Biochemist: What are the two sequences?

Structural biologist: The target is a HicB family antitoxin, possibly just one domain: MQRIFYPCEISQDEEGYQVQFTDFPEGFTDGDSLEEAITNARDLLGALLFSYLKHGKDLPSATVPEDSSKNVYFIEAWPDLIRDKVSNQAVKKTLTIPKWLNDIAEERNVNFSAVLQRGIKEYCGL

The starting binder is a nanobody, numbered sequentially rather than by an antibody scheme: EVQLVESGGGLVQAGGSLRLSCVASGIIFSNNPMAWYRQPPGNERDWVATIGRRHTDYADSVKGRFTVSRDNAKNTLYLQMNSLEPEDTATYYCWDFGDSIWGQGTLVTVSS

The two are predicted to dock like this:
Amino acid sequence: MQRIFYPCEISQDEEGYQVQFTDFPEGFTDGDSLEEAITNARDLLGALLFSYLKHGKDLPSATVPEDSSKNVYFIEAWPDLIRDKVSNQAVKKTLTIPKWLNDIAEERNVNFSAVLQRGIKEYCGL
Amino acid sequence: EVQLVESGGGLVQAGGSLRLSCVASGIIFSNNPMAWYRQPPGNERDWVATIGRRHTDYADSVKGRFTVSRDNAKNTLYLQMNSLEPEDTATYYCWDFGDSIWGQGTLVTVSS
Repeated sequence: MQRIFYPCEISQDEEGYQVQFTDFPEGFTDGDSLEEAITNARDLLGALLFSYLKHGKDLPSATVPEDSSKNVYFIEAWPDLIRDKVSNQAVKKTLTIPKWLNDIAEERNVNFSAVLQRGIKEYCGL
Repeated sequence: EVQLVESGGGLVQAGGSLRLSCVASGIIFSNNPMAWYRQPPGNERDWVATIGRRHTDYADSVKGRFTVSRDNAKNTLYLQMNSLEPEDTATYYCWDFGDSIWGQGTLVTVSS
């Protein structure tokens, strides 16, 4: 599992801290403090990668600044974990249920996969 | 979960103005950045504007003409579109980065 770091500039003004990712034109966020701005940058990077991968876009290469800029921060991401979340790849599960329940479900033309997915989402608070 | 509902789209003549709204339900708008995107007919979805807690940023094609704002008390994101051009014709979507969800979109048609 490979991690990647994307650079962002975090600059202060009278309104707080602005964050701009070098490699994502839309990669903009802010915070009232440096700590909040970094936290928001982390969340934004995750959302950007999710959106890119969900829509089939190639991830931009991370720019490596040649200058030791004081305002450049590197934010960690794990693209493979995000690809797994985006893929929503179907996984086969072999399960058993009581016969009486199966017979009712078949009589009513229940989609077992759909009902199982709904149940898991509800249990996990999704 | 958060649900996003865009509204305010319609038919407008070039040079006109339109204000779009995006109402969130399920959570309160917080410090999460939100964005407007648009999808022109037959094209991919393009970024339009992003609003953070206190700052905004815009795609070059809309700078000076569009203004993004939000009302956290009403959980509503706005896009004020002025000096509309036919090239602005698209379905406009709002996006919540915190929950990584899209709205259903609202259609804007700009006629010449």

Biochemist: Where does it sit?

Structural biologist: Its CDR2 lies against the target's strand residues Phe28 and Asp30, near the acidic Asp13, Glu15 and Asp32. CDR3 meets a target helix around Leu44 and Leu48. All structures and outcomes here are computed, not measured.

Biochemist: The first candidate combines W95Y and F97K in CDR3. Is predicted binding gained or reduced?

Structural biologist: Trp95 grazes the target's Ala47 and Ser51, while Phe97 rests on Leu44, Ala47 and Leu48. Predicted binding is reduced, with no reliable pose. Lysine plausibly suits that nonpolar patch poorly, but the edits can't be separated.

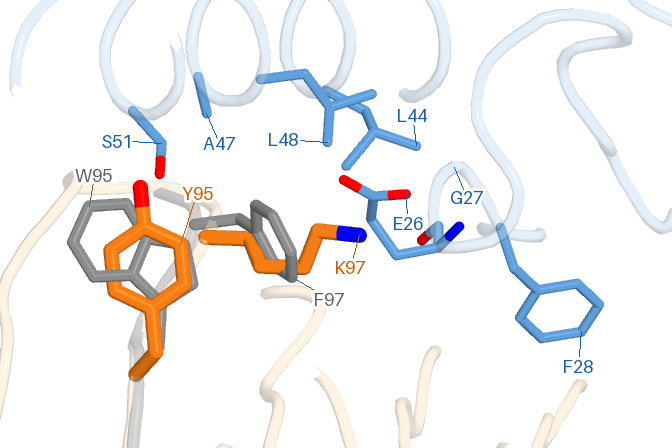
W95Y and F97K overlaid on the earlier pose near target Leu44, Leu48 and Ser51, with old side chains gray, new ones orange and target residues blue. These views use one predicted model apiece and draw its polar contacts as dashes; a bond that most other predictions lack is treated as absent in the text.

Biochemist: In CDR2, Thr56 only brushes the target's Phe28. Would T56S likely compromise the hold?

Structural biologist: Unlikely; the predicted hold tightens, so this becomes the baseline. Serine still just brushes Phe28, but the binder's Thr50 gains a hydrogen bond to the Glu26 backbone, Trp95 settles on Ser51, and Phe97 reaches Glu26. Dropping the methyl may let the binder seat differently.

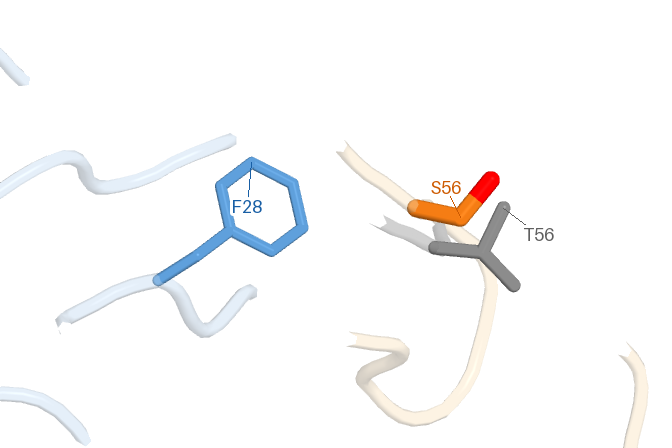
T56S beside the target's Phe28.

Biochemist: The binder's His55, in CDR2, hydrogen-bonds to the target's Asp13 and Asp30 and nestles against Glu15, Gly16, Gln18 and Phe28. Any predicted benefit from H55E?

Structural biologist: None. It's a severe liability, and no dependable pose emerges. The surrounding carboxylates probably repel glutamate.

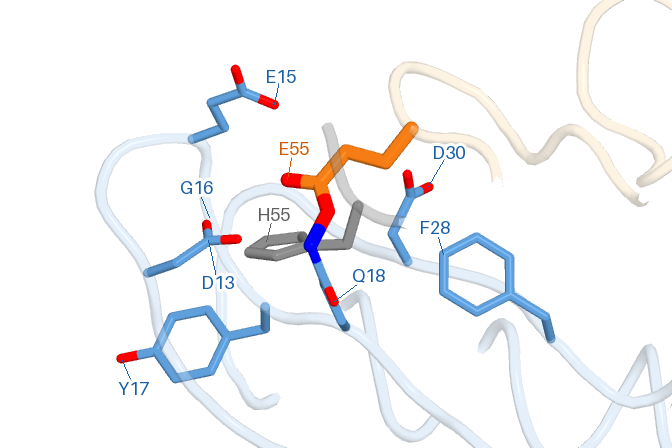
H55E among target Asp13, Glu15, Gln18 and Asp30.

Biochemist: How does H55Y, at that same position, fare against the baseline?

Structural biologist: It fares worse in the prediction. Tyrosine keeps the bond to Asp13 and adds one to the Gly16 backbone, but loses the side-chain bond to Asp30. Histidine's compact ring seems better at bridging the aspartates.

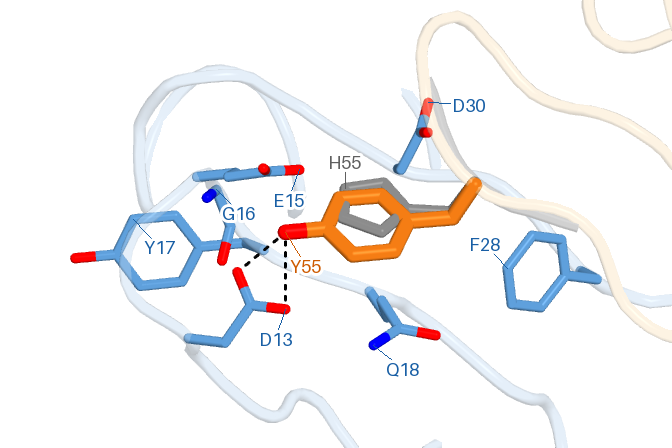
H55Y with target Asp13, Gly16 and Asp30.

Biochemist: Assess whether S56G, removing the side chain that skims the target's Phe28, damages binding.

Structural biologist: It doesn't; predicted binding is stable. Glycine has no consistent contact, the binder's Ser100 shifts from target Ser51 to Phe50, and its His55 leaves Gly16. The serine hydroxyl seems dispensable, though the baseline keeps it.

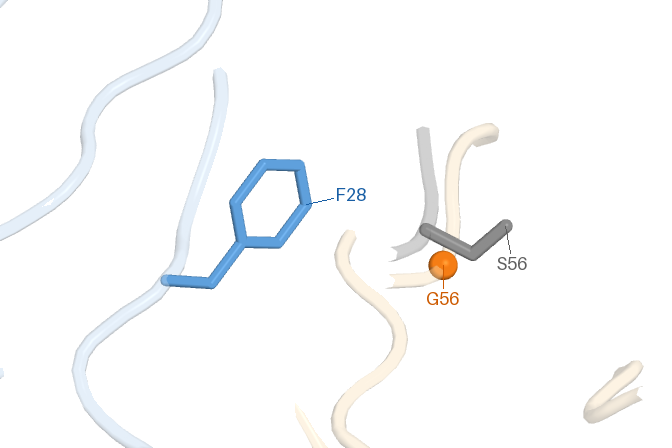
S56G near the target's Phe28.

Biochemist: Thr50 in CDR2 bonds to the target's Glu26 backbone and leans on Phe28. Assume T50M were introduced. Is binding predicted to drop?

Structural biologist: Yes, sharply, leaving no trustworthy pose. Methionine lacks the hydroxyl and may be too long for the space.

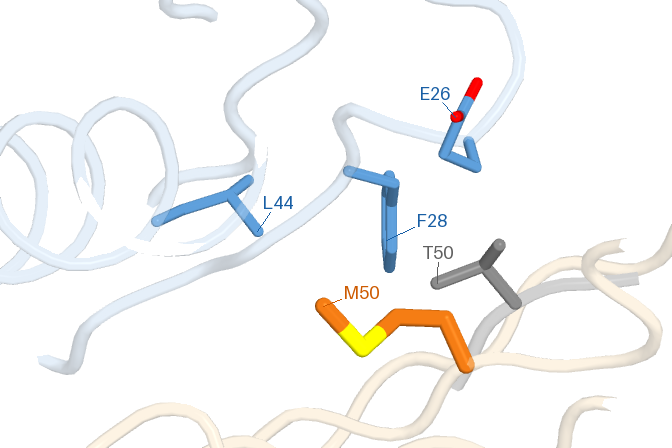
T50M near target Glu26, Phe28 and Leu44.

Biochemist: Arg53 in CDR2 makes a backbone hydrogen bond to the target's Asp30. Is predicted binding gained or reduced with R53D?

Structural biologist: Greatly reduced, and the pose is uncertain. Aspartate could make that backbone bond too, so charge is the likelier cause. The target's Asp32 and Glu36 are nearby and form salt bridges with this arginine in the starting model.

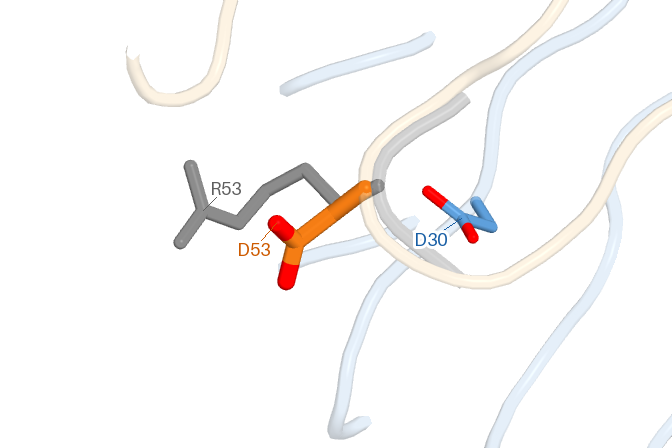
R53D beside the target's Asp30.

Biochemist: Gly52, also in CDR2, has only glancing contact with target Phe28 and Asp30. Would G52R likely compromise the hold?

Structural biologist: Yes, badly; the prediction finds no convincing pose. Positive charge might seem welcome here, but arginine probably can't fit so close to the strand.

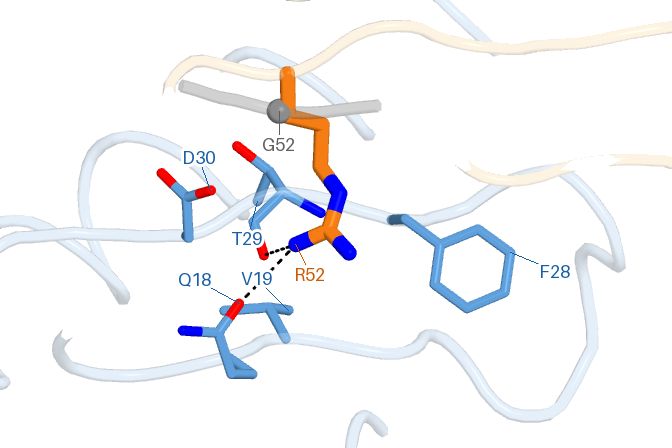
G52R against target Phe28, Thr29 and Asp30.

Biochemist: Any predicted benefit from G52N at that spot, together with N32R in CDR1, where Asn32 has no lasting target contact?

Structural biologist: None. The pair is a liability, again without a reliable pose. Asparagine may crowd the strand, but either edit could be responsible.

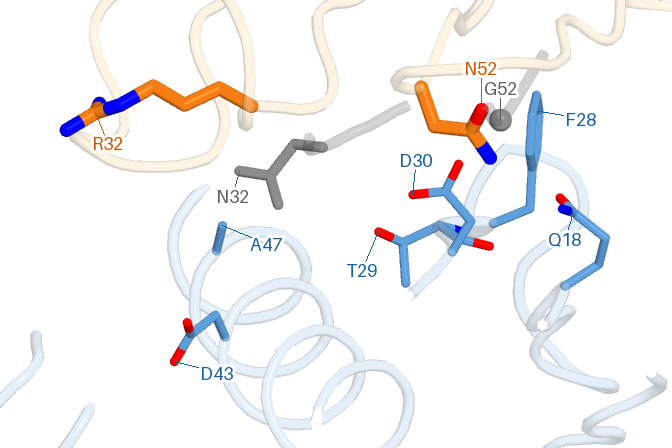
G52N and N32R with target Phe28, Asp30, Asp43 and Ala47.

Biochemist: Asp57 in CDR2 lies on the target's Phe28, and Ser100 in CDR3 on its Ser51. How does a candidate with D57K and S100D fare?

Structural biologist: It fares better in the prediction, and both edits join the baseline. Lys57 stays on Phe28 and hydrogen-bonds to Gln20. Asp100 touches the target's Phe50, bonds to Ser51 and forms a salt bridge with its Lys54, while the binder's Phe97 leaves Glu26. Each charge plausibly suits its surroundings, but neither edit can take the credit alone.

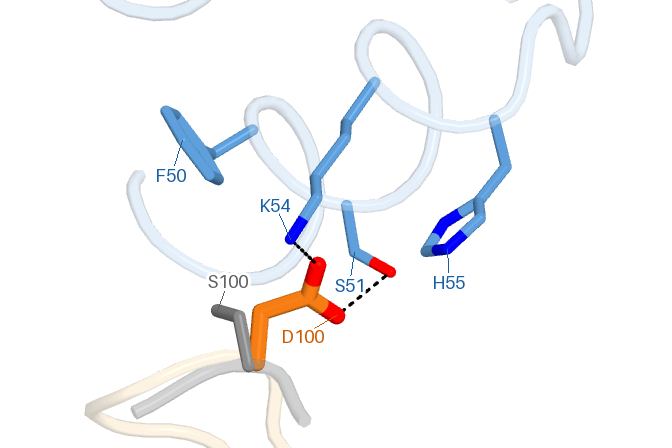
S100D near target Phe50, Ser51 and Lys54, with the old binder laid onto the new pose.

Biochemist: Back to the binder's Thr50, against target Glu26 and Phe28. Assess whether T50H damages binding.

Structural biologist: It does; predicted binding suffers. Histidine bonds to the backbone of Phe28 instead of Glu26, and the framework's Trp47 loses the target's Pro25. The larger ring may nudge that part of the binder away.

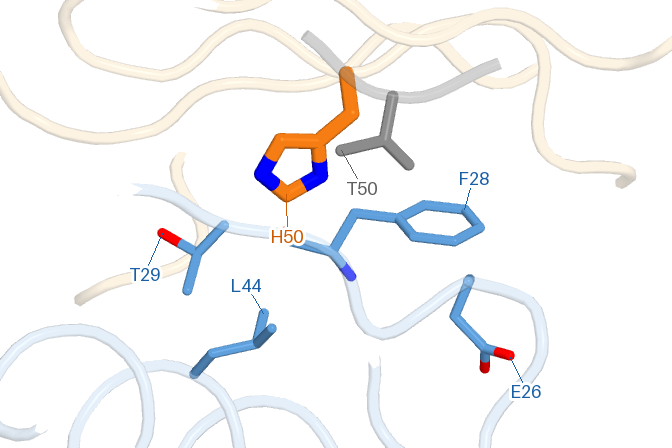
T50H with target Glu26, Phe28 and Thr29.

Biochemist: Gly52 now just grazes the target's Asp30. Assume G52A were introduced. Is binding predicted to drop?

Structural biologist: No, it's predicted to rise, and the baseline takes the edit. Alanine fits against Phe28, Thr29 and Asp30. A methyl apparently fills a gap too small for arginine.

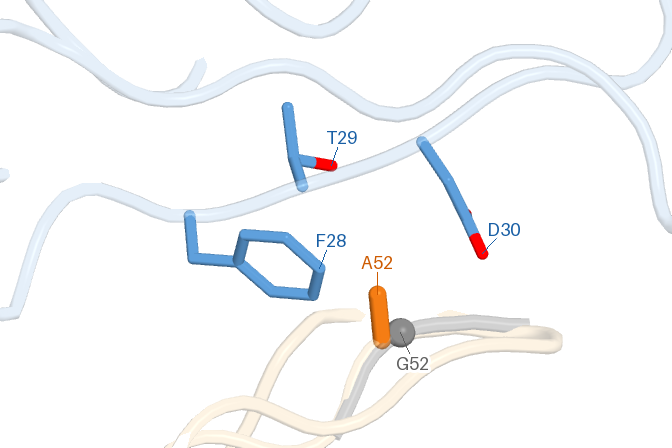
G52A against target Phe28, Thr29 and Asp30.

Biochemist: The binder's Arg54, in CDR2, touches target Glu15, bonds through its backbone to Asp30 and forms a salt bridge with Asp32. Is predicted binding gained or reduced with R54K?

Structural biologist: Neither; it's about unchanged. Lysine keeps all those contacts, suggesting either positive side chain serves. Arginine stays.

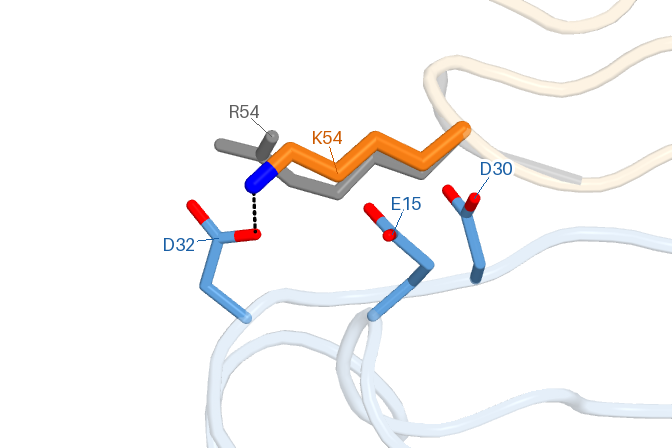
R54K with target Glu15, Asp30 and Asp32.

Biochemist: Phe97 currently contacts the target's Glu26, Leu44 and Leu48. Would F97L likely compromise the hold?

Structural biologist: Unlikely; the predicted hold stays about the same. Leucine keeps only Leu44, so an aromatic ring seems unnecessary. The baseline is unchanged.

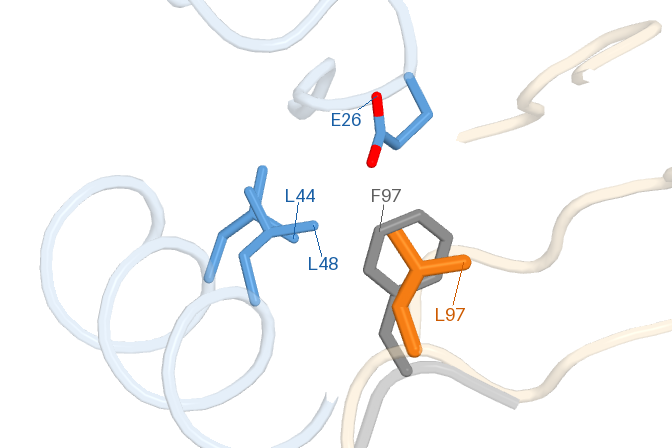
F97L near target Glu26, Leu44 and Leu48.

Biochemist: Any predicted benefit from replacing that phenylalanine with isoleucine, F97I?

Structural biologist: Yes, a predicted benefit, and it's carried forward. Isoleucine reaches both Leu44 and Leu48. Its branched shape may suit the helix, although contacts alone don't explain its advantage, since phenylalanine touches both too.

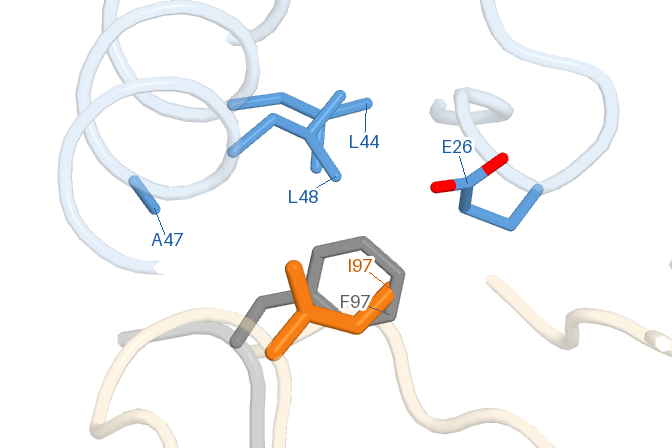
F97I with target Leu44, Ala47 and Leu48.

Biochemist: Next come T50S, at the threonine contacting target Glu26 and Phe28, and I97F, at the isoleucine on the leucines. How does that candidate fare?

Structural biologist: Far worse in the prediction. Ser50 stays on Phe28 but loses the Glu26 bond, and Phe97 lies on Asp43, Leu44 and Ala47, away from Leu48. Lys57 bonds to Gln20, but the binder's Tyr37 leaves Glu26 and Ala52 leaves Phe28. Undoing the isoleucine probably explains some of the loss, and threonine's methyl may help position its hydroxyl.

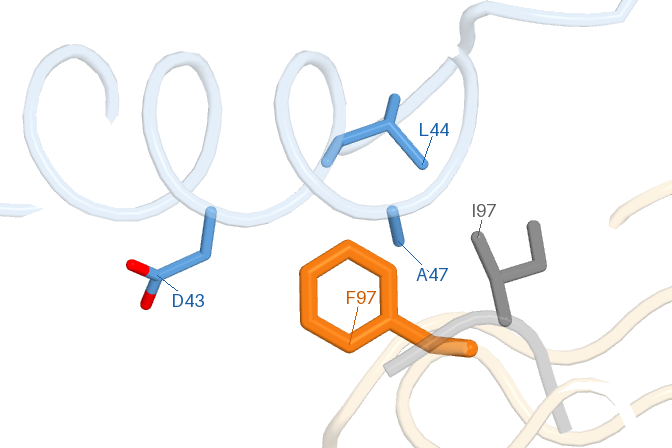
I97F near target Asp43, Leu44 and Ala47, with the old binder laid onto the new pose.

Biochemist: The binder's His55 still bridges target Asp13 and Asp30. Assess whether H55L damages binding.

Structural biologist: It does; predicted binding suffers. Leucine keeps much of the packing and the backbone bond to Asp30, but its side chain can't hydrogen-bond. The binder's Pro33 gains Leu44, while Arg54 loses Glu15. As with tyrosine, filling the space appears insufficient.

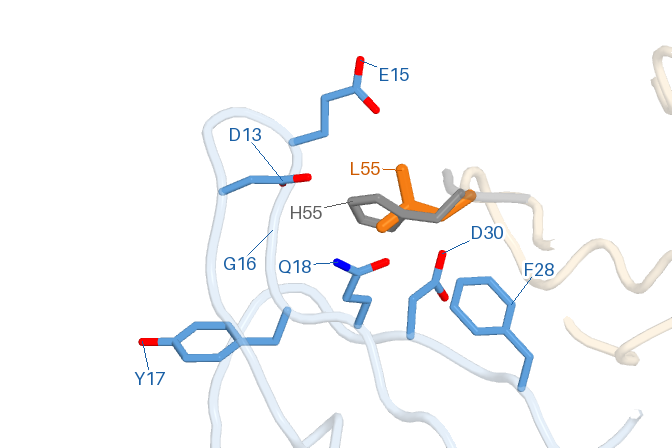
H55L among target Asp13, Gln18, Phe28 and Asp30.

Biochemist: Lys57 rests on the target's Phe28. Assume K57Y were introduced. Is binding predicted to drop?

Structural biologist: Yes, it's predicted to drop. Tyrosine bonds to Gln18 and the Thr29 backbone, while the binder's Trp47 gains Phe28 and Asp100 gains Phe50. But its Thr50 loses Glu26 and Phe28, and Tyr37 loses Glu26. The new contacts may come at the cost of more useful ones.

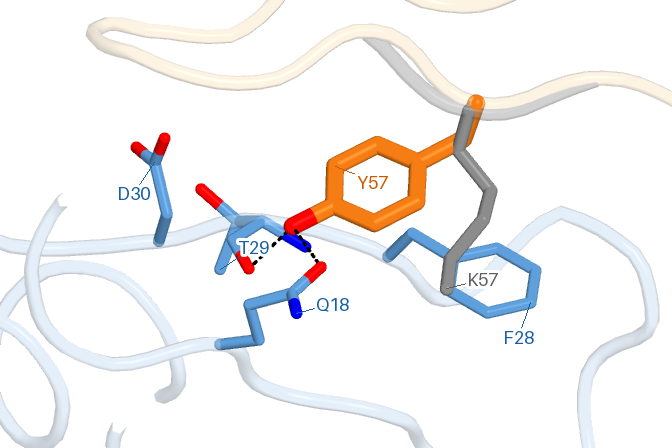
K57Y with target Gln18, Phe28 and Thr29, with the old binder laid onto the new pose.

Biochemist: Which design is best overall?

Structural biologist: The baseline carrying G52A, T56S, D57K, F97I and S100D. It is predicted to bind far better than the start, with a confidently modelled interface: EVQLVESGGGLVQAGGSLRLSCVASGIIFSNNPMAWYRQPPGNERDWVATIARRHSKYADSVKGRFTVSRDNAKNTLYLQMNSLEPEDTATYYCWDIGDDIWGQGTLVTVSS

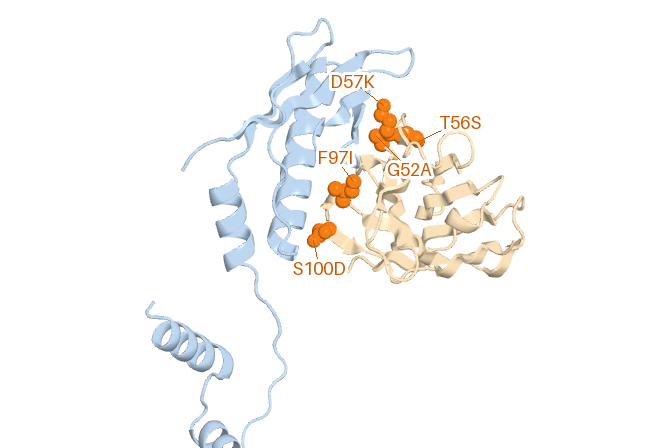
The final complex, with the target pale blue, the binder pale orange and the side chains that differ from the start as orange spheres.

Biochemist: So what does this target want from a binder?

Structural biologist: The predictions favor a CDR2 fitted closely to the target's strand, with backbone bonds from binder positions 53 to 55 to Asp30. They favor histidine at 55 to bridge Asp13 and Asp30, arginine at 53 and either arginine or lysine at 54 to face the acidic residues. Nearby, they prefer threonine at 50 for the Glu26 backbone, alanine at 52, and serine or glycine at 56.

On the helix, they favor a nonpolar side chain at binder position 97, with isoleucine the best tried, beside Trp95. Lys57 and Asp100 are favored as a pair, the latter meeting the target's Ser51 and Lys54. They argue against negative charge at binder positions 53 and 55, bulk at 50 and 52, and tyrosine at 55 or 57, even when it brings new hydrogen bonds.